# Side-chain changes in a minibinder against a Dehalococcoides SCP domain

The target, an SCP domain-containing protein from Dehalococcoides mccartyi: MLNSYAIHRLINKRRKQIYAPKLHWSFKLYRLAKENSRIMAKTGGMHPSSKSEYSECVCTGPLDMSSRDVFNLWVHNPGNWEIMRNPYLVQAAVSVSRNKKGVYITWICRARADSRLFF

The starting binder, 64 residues long: MRKKTRDEIIELVYRSIREEAPDLPEEVILELLAALDRYLEKNGPDPDPEELIREYILEARRRV

Structure prediction before any mutation:
């Protein structure tokens, strides 16, 4: 079963296991993730440029892709995992879009306001 | 008069639960939002979300 909130919970479960703080759901980030997922569904998997203070992981797959499949793909990709394990992240959200060919998923996250440095 | 979208209903329910039951853990609320999302996908947006909000707050309290 593929569900945005299930993916978020899987990410938070893994973060708990590695002693990283839990990410709070943000509907502001959800709207950004939804816009990106909709663009990918329209273009067939093209990734628009992300220029903000946010980080993101993206995924595309067949219509029967599960939430666990998405999570596992991201965890096993070193670039995505580096983002997912960052202890300074505070908020995130996930959005799923579909077309007749597949699913298009975006996870967006945000670090604390002082993300450049602790001090 | 504009009908609320599925996403607008889900966000409204989330904010209403947080306002009326601030003691509920976020993970419980997100579980209920997953169920609401599936319900609205199957049945379409409800024109009156206040009944949905009331029912989901009651269900959230039962799970605590």
């Amino acid at each position: 079963m593929l569900n945005s909130y299930a993916i978020h919970r899987l990410i938070n479960k893994r973060r708990k296991q590695i002693y990283a703080p839990k990410l709070h759901w943000s509907f502001k980030l959800y709207r950004l993730a939804k816009e990106n997922s909709r663009i990918m569904a329209k273009t067939g998997g093209m990734h628009p440029s992300s220029k903000s203070e946010y980080s993101e992981c993206v995924c595309t797959g067949p219509l029967d892709m599960s939430s666990r499949d998405v999570f596992n793909l991201w965890v096993h990709n070193p670039g995505n995992w580096e983002i997912m394990r960052n202890p300074y992240l505070v908020q995130a959200a996930v959005s799923v879009s579909r077309n007749k060919k597949g699913v298009y998923i975006t996870w967006i996250c945000r670090a604390r306001a002082d993300s450049r440095l602790f001090f | 008069m504009r009908k609320k979208t599925r996403d607008e209903i889900i966000e409204l329910v989330y904010r209403s639960i947080r306002e009326e039951a601030p003691d509920l853990p976020e993970e419980v609320i997100l579980e209920l939002l997953a169920a609401l999302d599936r319900y609205l996908e199957k049945n379409g947006p409800d024109p009156d979300p206040e009944e949905l909000i009331r029912e989901y707050i009651l269900e959230a309290r039962r799970r605590v």

The binder met the target with two helices. Its first faced the target's Phe27, Tyr30, Arg31 and Lys34, while its second lay along the target's Met1, Tyr5, Arg9 and the loop from Lys22 to Trp25. All structures and binding outcomes here were computed, and none was measured.

Each candidate was compared with its parent, the best design up to that point, and its changes were kept only if it became the new parent. Residues belong to the binder unless assigned to the target.

## Leucine at 26

Leucine in place of Glu26 was expected to reduce affinity. From the second helix, the glutamate had rested against the target's His24 and hydrogen-bonded to the backbone of its Trp25. No reliable pose emerged with leucine, whose hydrocarbon side chain probably suited this polar loop edge poorly.

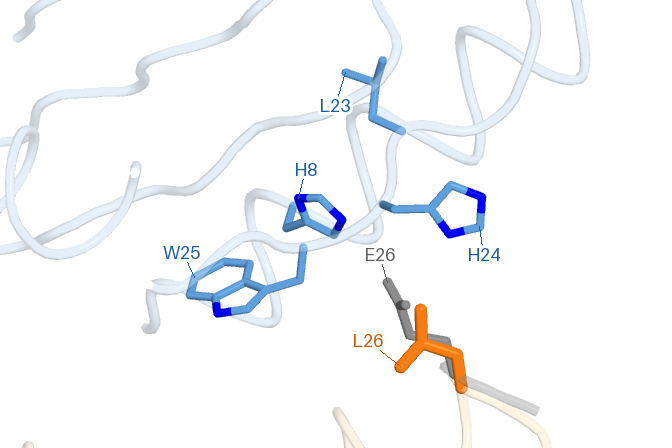
Leucine in place of Glu26, overlaid on the parent's pose near the target's His24 and Trp25, with the old side chain gray, the new one orange and target residues blue. Each close-up shows one of several predicted models, with close polar atoms joined by dashes; the description keeps to bonds found in a majority of the models.

## Aspartate at 31

Aspartate in place of Glu31 left predicted affinity essentially unchanged. Both second-helix acids lay against the target's Arg9 and formed a salt bridge with it, so the flexible arginine apparently accommodated either length. The parent stayed.

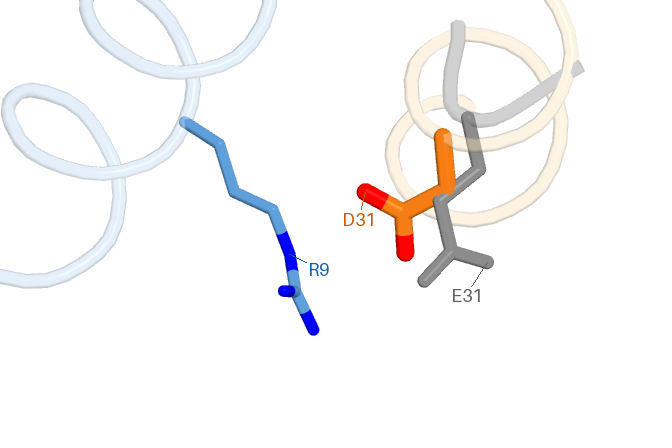
Aspartate in place of Glu31, beside the target's Arg9.

## Tyrosine at 10, arginine at 14, tyrosine at 26

Together, tyrosine in place of Ile10, arginine in place of Tyr14 and tyrosine in place of Glu26 were expected to reduce affinity sharply. Ile10 and Tyr14, on the first helix, had both covered the target's Phe27. Disturbing that nonpolar patch and the Glu26 loop contact at once left no dependable pose, and the effects could not be separated.

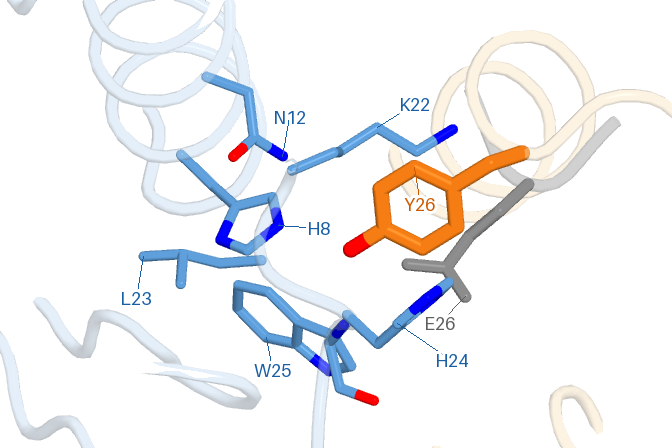
Tyrosine in place of Glu26, overlaid on the parent's pose near the target's His24 and Trp25.

## Serine at 26, phenylalanine at 33, valine at 34

A large loss of affinity was predicted for serine in place of Glu26, phenylalanine in place of Leu33 and valine in place of Ala34. The complex could not be modelled with confidence. Leu33 and Ala34 had sat against the target's Tyr5, which larger groups may have crowded, while serine may have fallen short of the target's loop.

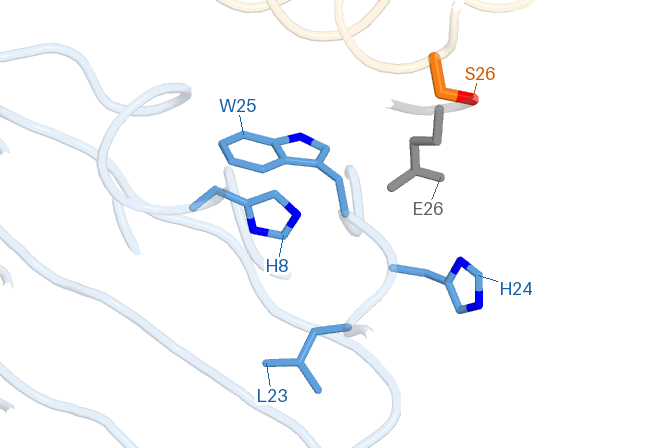
Serine in place of Glu26, near the target's His24 and Trp25.

## Methionine at 11

With methionine in place of Glu11, affinity was expected to fall. This first-helix glutamate had laid its carbon chain on the target's Phe27 and paired its charge with the target's Arg31. Methionine could in principle do only the former, and its pose was uncertain, suggesting that the charge mattered.

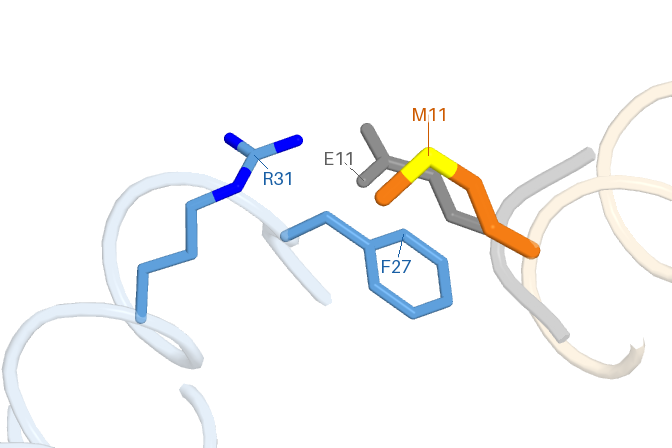
Methionine in place of Glu11, with the target's Phe27 and Arg31.

## Tyrosine at 30

Tyrosine in place of Leu30 was expected to enhance affinity, and this candidate became the parent. The leucine, on the second helix, had touched the target's Tyr5 and Trp25. Tyrosine nestled against the target's His8, Arg9 and Trp25 and hydrogen-bonded to that tryptophan's backbone, a bond Glu26 gave up. A broad ring with a polar tip seemed well matched to this partly aromatic, partly polar spot. Further along, Ala34 gained a backbone hydrogen bond to the target's Asn3, and Glu41 a salt bridge to its Arg98.

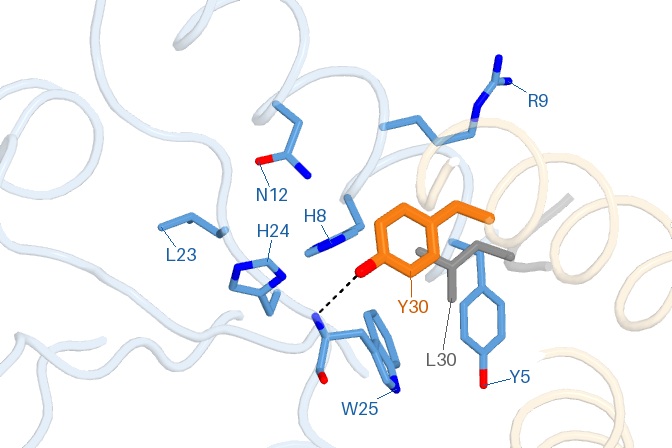
Tyrosine in place of Leu30, among the target's Tyr5, His8, Arg9 and Trp25.

## Phenylalanine at 30, isoleucine at 34, asparagine at 37

Phenylalanine in place of Tyr30, isoleucine in place of Ala34 and asparagine in place of Asp37 were expected to reduce affinity greatly. No trustworthy pose remained. The set removed the hydroxyl at 30, added bulk beside the target's Tyr5 and neutralized an acid that had hydrogen-bonded to its Asn3; any of these could have contributed.

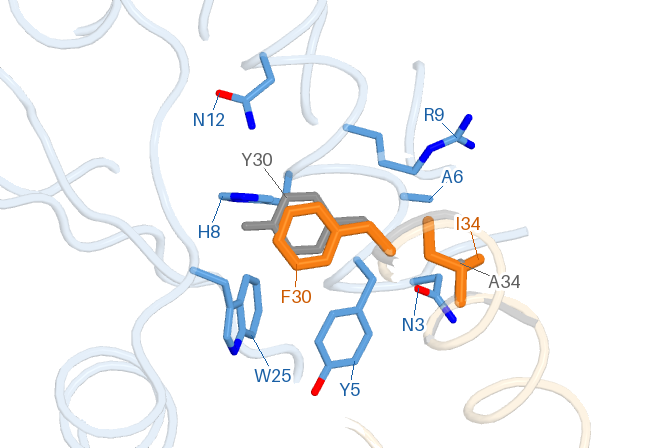
Phenylalanine in place of Tyr30 and isoleucine in place of Ala34, overlaid on the parent's pose near the target's Asn3, Tyr5 and Trp25.

## Lysine at 11

Lysine in place of Glu11 brought a steep drop in expected affinity. The pose was unresolved, but a positive charge now occupied the position that had paired with the target's Arg31. Repulsion would fit this result and the earlier methionine one: losing the acid was costly, and so was reversing it.

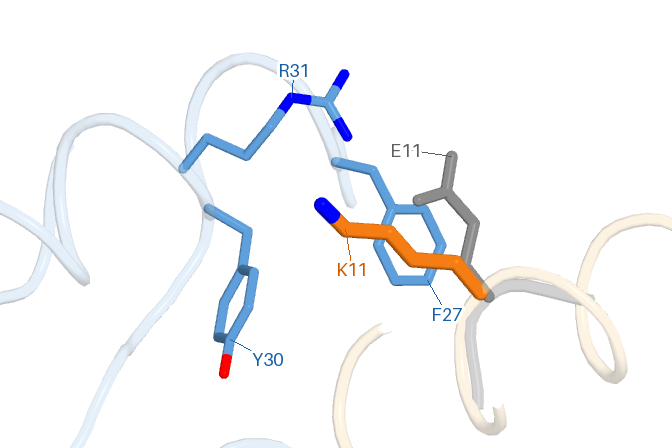
Lysine in place of Glu11, overlaid on the parent's pose by the target's Phe27 and Arg31.

## Glutamate at 7, valine at 10, leucine at 30

Glutamate in place of Asp7, valine in place of Ile10 and leucine in place of Tyr30 were expected to reduce affinity markedly. In the parent, first-helix Asp7 bonded to the target's Tyr30 and Lys34, and Ile10 touched the target's Tyr5. Giving up the binder's tyrosine was a plausible contributor, but with three changes and no firm pose, the cause stayed open.

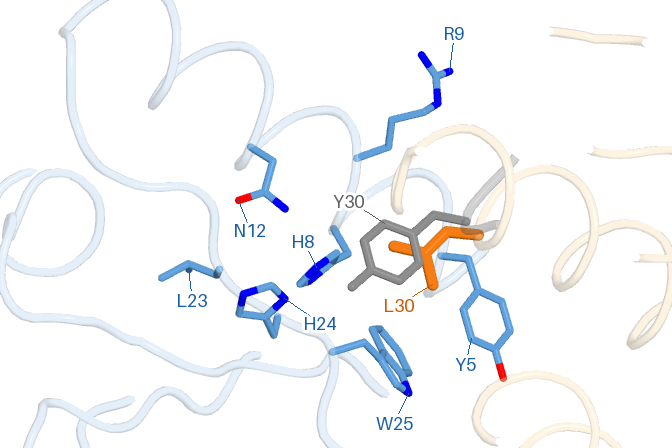
Leucine in place of Tyr30, near the target's His8, Arg9 and Trp25.

## Aspartate at 27

Aspartate in place of Glu27 was expected to enhance affinity and was carried forward. In the parent, this second-helix glutamate had paired with the target's Arg9. The shorter acid instead lay against the target's Lys22 and formed a salt bridge there, while Glu31 regained the Arg9 bridge. Giving each basic residue its own partner may explain the gain.

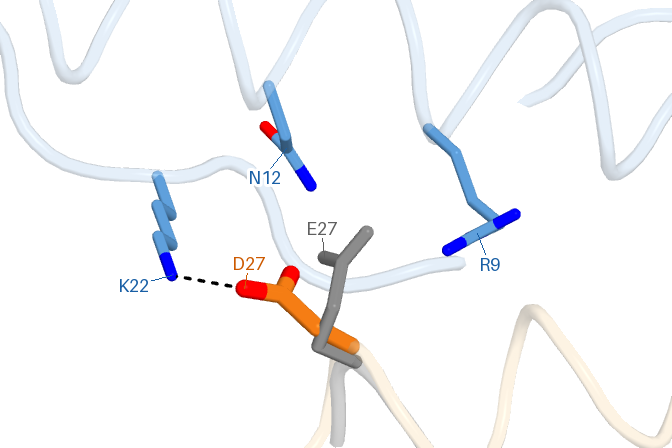
Aspartate in place of Glu27, with the target's Arg9 and Lys22.

## Tryptophan at 7, histidine at 26, glutamate at 27

For tryptophan in place of Asp7, histidine in place of Glu26 and glutamate in place of Asp27, the prediction was much weaker binding. The candidate had no convincing pose. It had lost the acids bonded to the target's Lys34 and His24 and undone the preceding change, so no single culprit could be named.

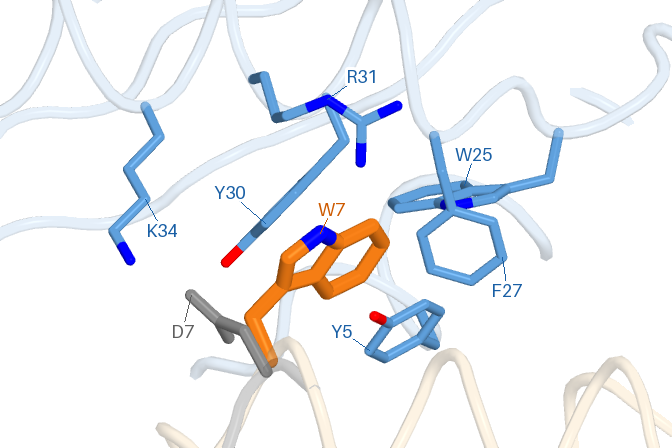
Tryptophan in place of Asp7, overlaid on the parent's pose by the target's Tyr30 and Lys34.

## Serine at 7

Serine in place of Asp7 was expected to reduce affinity substantially. Aspartate had leaned on the target's Tyr30, hydrogen-bonded to it and formed a salt bridge with the target's Lys34. Serine is shorter and uncharged, and the pose became unreliable, suggesting that this carboxylate anchored the first helix.

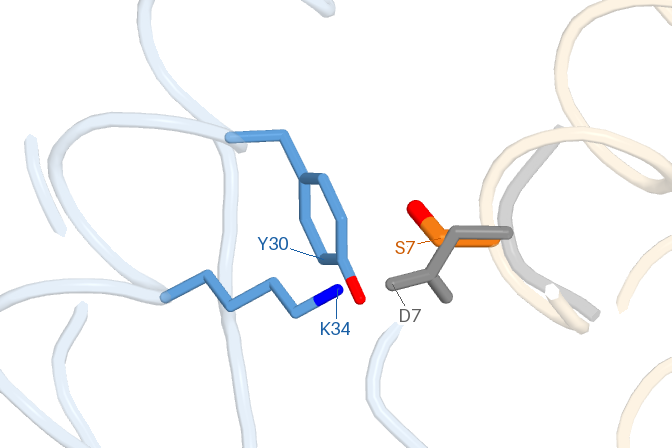
Serine in place of Asp7, overlaid on the parent's pose by the target's Tyr30 and Lys34.

## Glutamine at 10, methionine at 33, isoleucine at 38

Glutamine in place of Ile10, methionine in place of Leu33 and isoleucine in place of Arg38 were together expected to enhance affinity, making a new parent. Glutamine hydrogen-bonded to the target's Tyr5, which isoleucine had only touched. Methionine kept the contact with that ring, and Ile38 offered the target's Met1 a nonpolar partner. Meanwhile Asp7 settled against the target's Lys34, Asp27 took over the bridge to its Arg9 from Glu31, and Ala34 largely let go of its Asn3 and Tyr5. The credit belonged to the set as a whole.

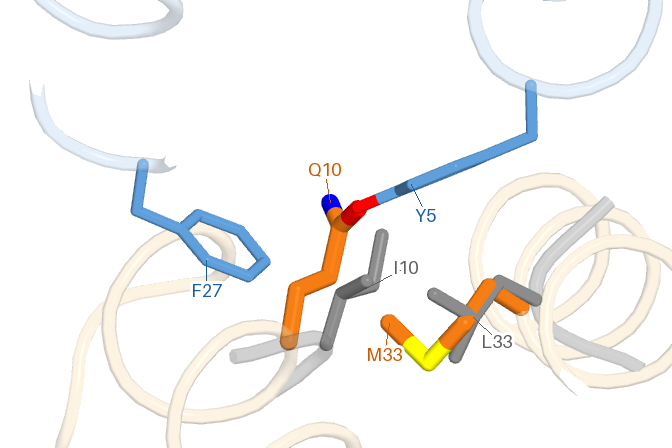
Glutamine in place of Ile10 and methionine in place of Leu33, with the target's Tyr5 and Phe27.

## Threonine at 45

Threonine in place of Pro45 was expected to reduce affinity severely. Neither residue kept steady contact with the target from this loop. Even so, Glu41 lost its bridge to the target's Arg98, Asp7 its packing against the target's Lys34, and Glu26 its packing against the target's His24. Proline's rigidity may have helped hold the binder's shape.

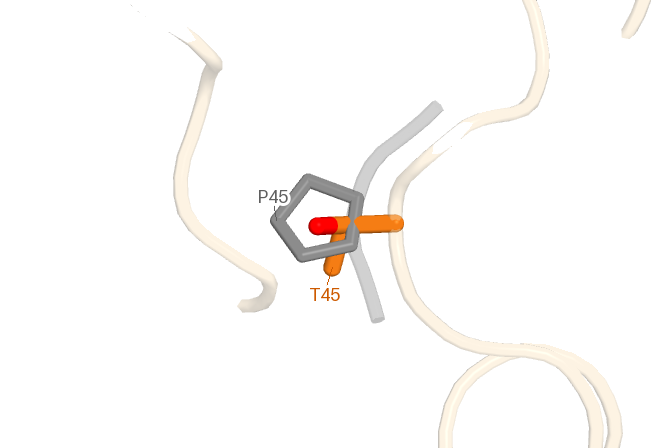
Threonine in place of Pro45, with no target residue close enough to draw.

## Tryptophan at 7, 27 and 33

Expected affinity fell far below the parent's with tryptophan in place of Asp7, Asp27 and Met33. No credible pose was found. The change removed the partners of the target's Lys34 and Arg9 and put a large ring next to its Tyr5, so both lost charge and crowding were plausible causes.

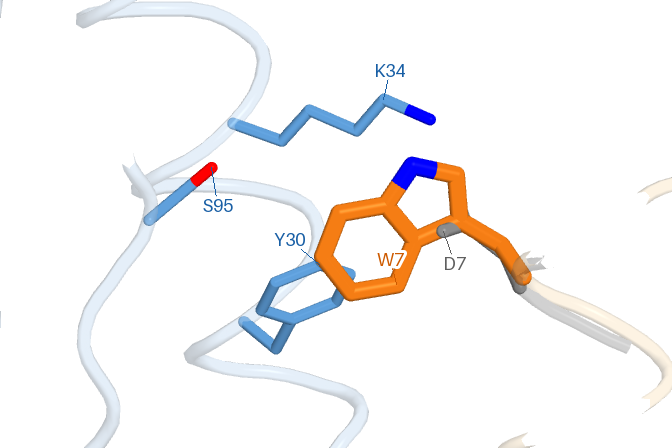
Tryptophan in place of Asp7, overlaid on the parent's pose near the target's Tyr30 and Lys34.

## Serine at 7, revisited

In the current parent, serine in place of Asp7 was expected to reduce affinity by a wide margin. This time a pose could be read: serine only grazed the target's Tyr30, Arg31 and Lys34, with neither the hydrogen bond nor the salt bridge. A new contact between Gln10 and the target's Phe27 evidently did not compensate.

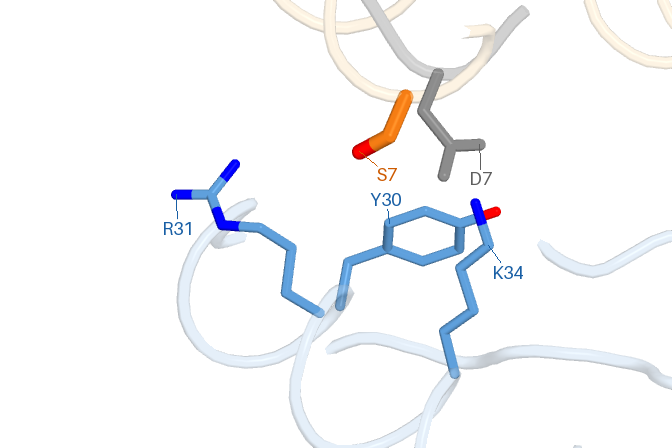
Serine in place of Asp7, with the target's Tyr30, Arg31 and Lys34.

## Isoleucine at 10, glutamate at 27, leucine at 30

Isoleucine in place of Gln10, glutamate in place of Asp27 and leucine in place of Tyr30, all starting residues, were expected to reduce affinity strongly. Isoleucine touched the target's Tyr5 without a hydrogen bond, glutamate switched to the target's Lys22, and leucine reached only its Trp25. Although Glu26 recovered the bond to that tryptophan's backbone, Glu41 lost the target's Arg98, and Arg15 came close to the like-charged target Arg31. The loss may have had several sources.

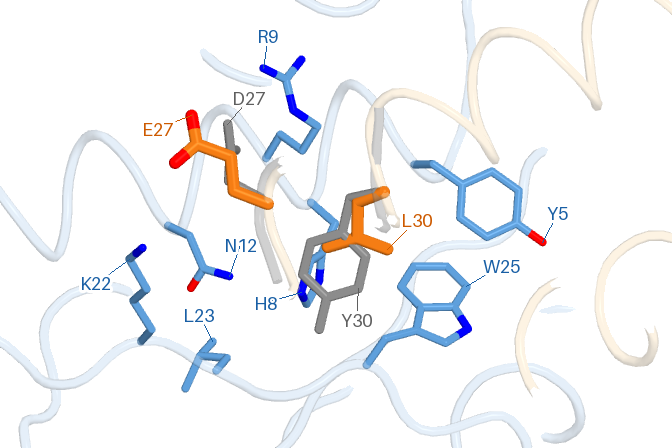
Leucine in place of Tyr30 and glutamate in place of Asp27, with the target's Arg9, Lys22 and Trp25.

## Serine at 7, isoleucine at 11, glycine at 34

Serine in place of Asp7, isoleucine in place of Glu11 and glycine in place of Ala34 caused a major decline in predicted affinity, leaving no secure pose. Both first-helix salt bridges, to the target's Lys34 and Arg31, had lost their acids, in keeping with the single changes there. Ala34 had scarcely met the target, though glycine may have loosened its helix.

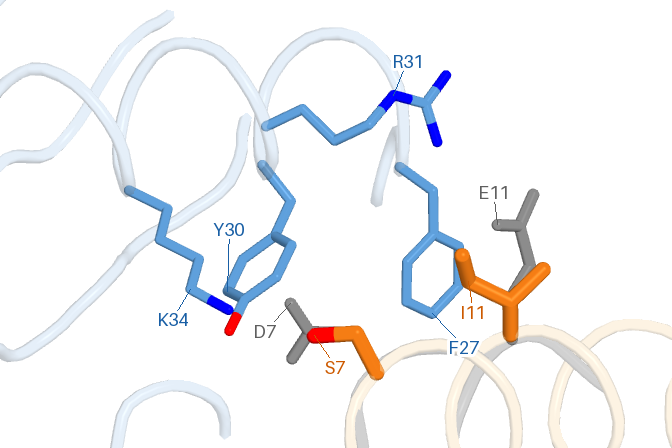
Serine in place of Asp7 and isoleucine in place of Glu11, overlaid on the parent's pose by the target's Phe27, Tyr30, Arg31 and Lys34.

## Leucine at 4, isoleucine at 35, alanine at 64

Leucine in place of Lys4, isoleucine in place of Ala35 and alanine in place of Val64 were expected to enhance affinity, and all three were kept. Positions 4 and 64 lay in the terminal loops and 35 in the second helix. None contacted the target consistently before or after, so the contacts did not explain the gain.

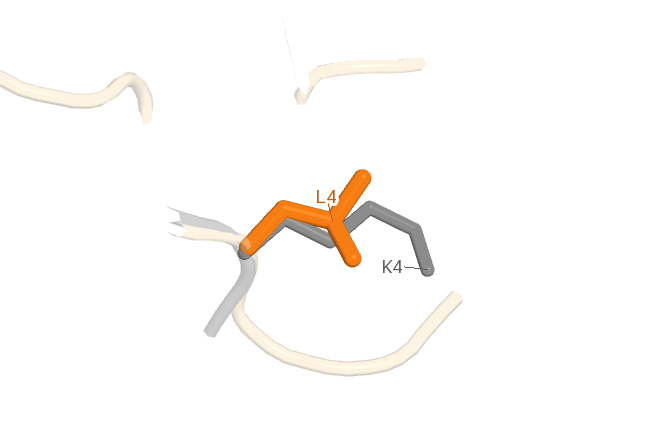
Leucine in place of Lys4, with no target residue close enough to draw.

## The resulting design

That last candidate was the best overall, with a confidently modelled interface and an expected affinity far above the starting binder's. It carried Leu4, Gln10, Asp27, Tyr30, Met33, Ile35, Ile38 and Ala64.

Its sequence: MRKLTRDEIQELVYRSIREEAPDLPEDVIYELMAILDIYLEKNGPDPDPEELIREYILEARRRA

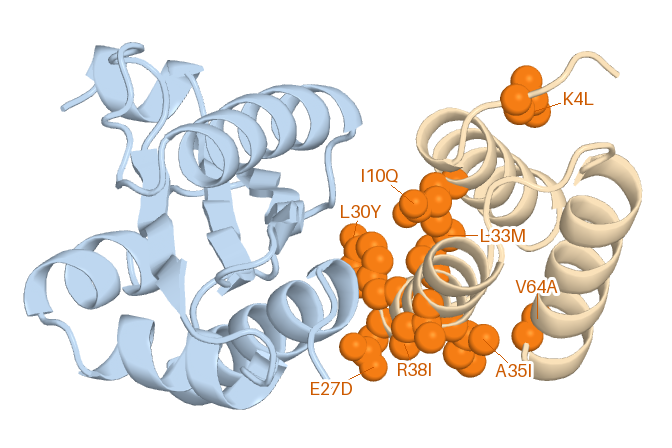
The whole final complex, with the target pale blue, the binder pale orange and the side chains that differ from the start as orange spheres.

## What this target wants

The predictions favored acids facing the target's basic residues. The clearest cases were Asp7, bonded to the target's Tyr30 and Lys34, and Glu11, paired with its Arg31. On the second helix they favored aspartate at 27, within reach of the target's Arg9 or Lys22, and glutamate at 26, against its His24. Glu41 paired with the target's Arg98, and either acid served at 31 when tested.

At 30 they favored tyrosine, which combined ring packing against the target's His8, Arg9 and Trp25 with a hydrogen bond to the target's backbone. Gln10, Met33 and Asp37 surrounded the target's Tyr5, Tyr14 covered its Phe27, and Ile38 met its Met1, though none of these was tested alone.

The predictions argued against removing the acid at 7, 11 or 26, putting a positive charge at 11, or replacing Pro45 with threonine despite its distance from the target. Bulky aromatics at 7, 10, 26, 27 and 33 also fared badly, but only ever in combination, so that warning is less certain.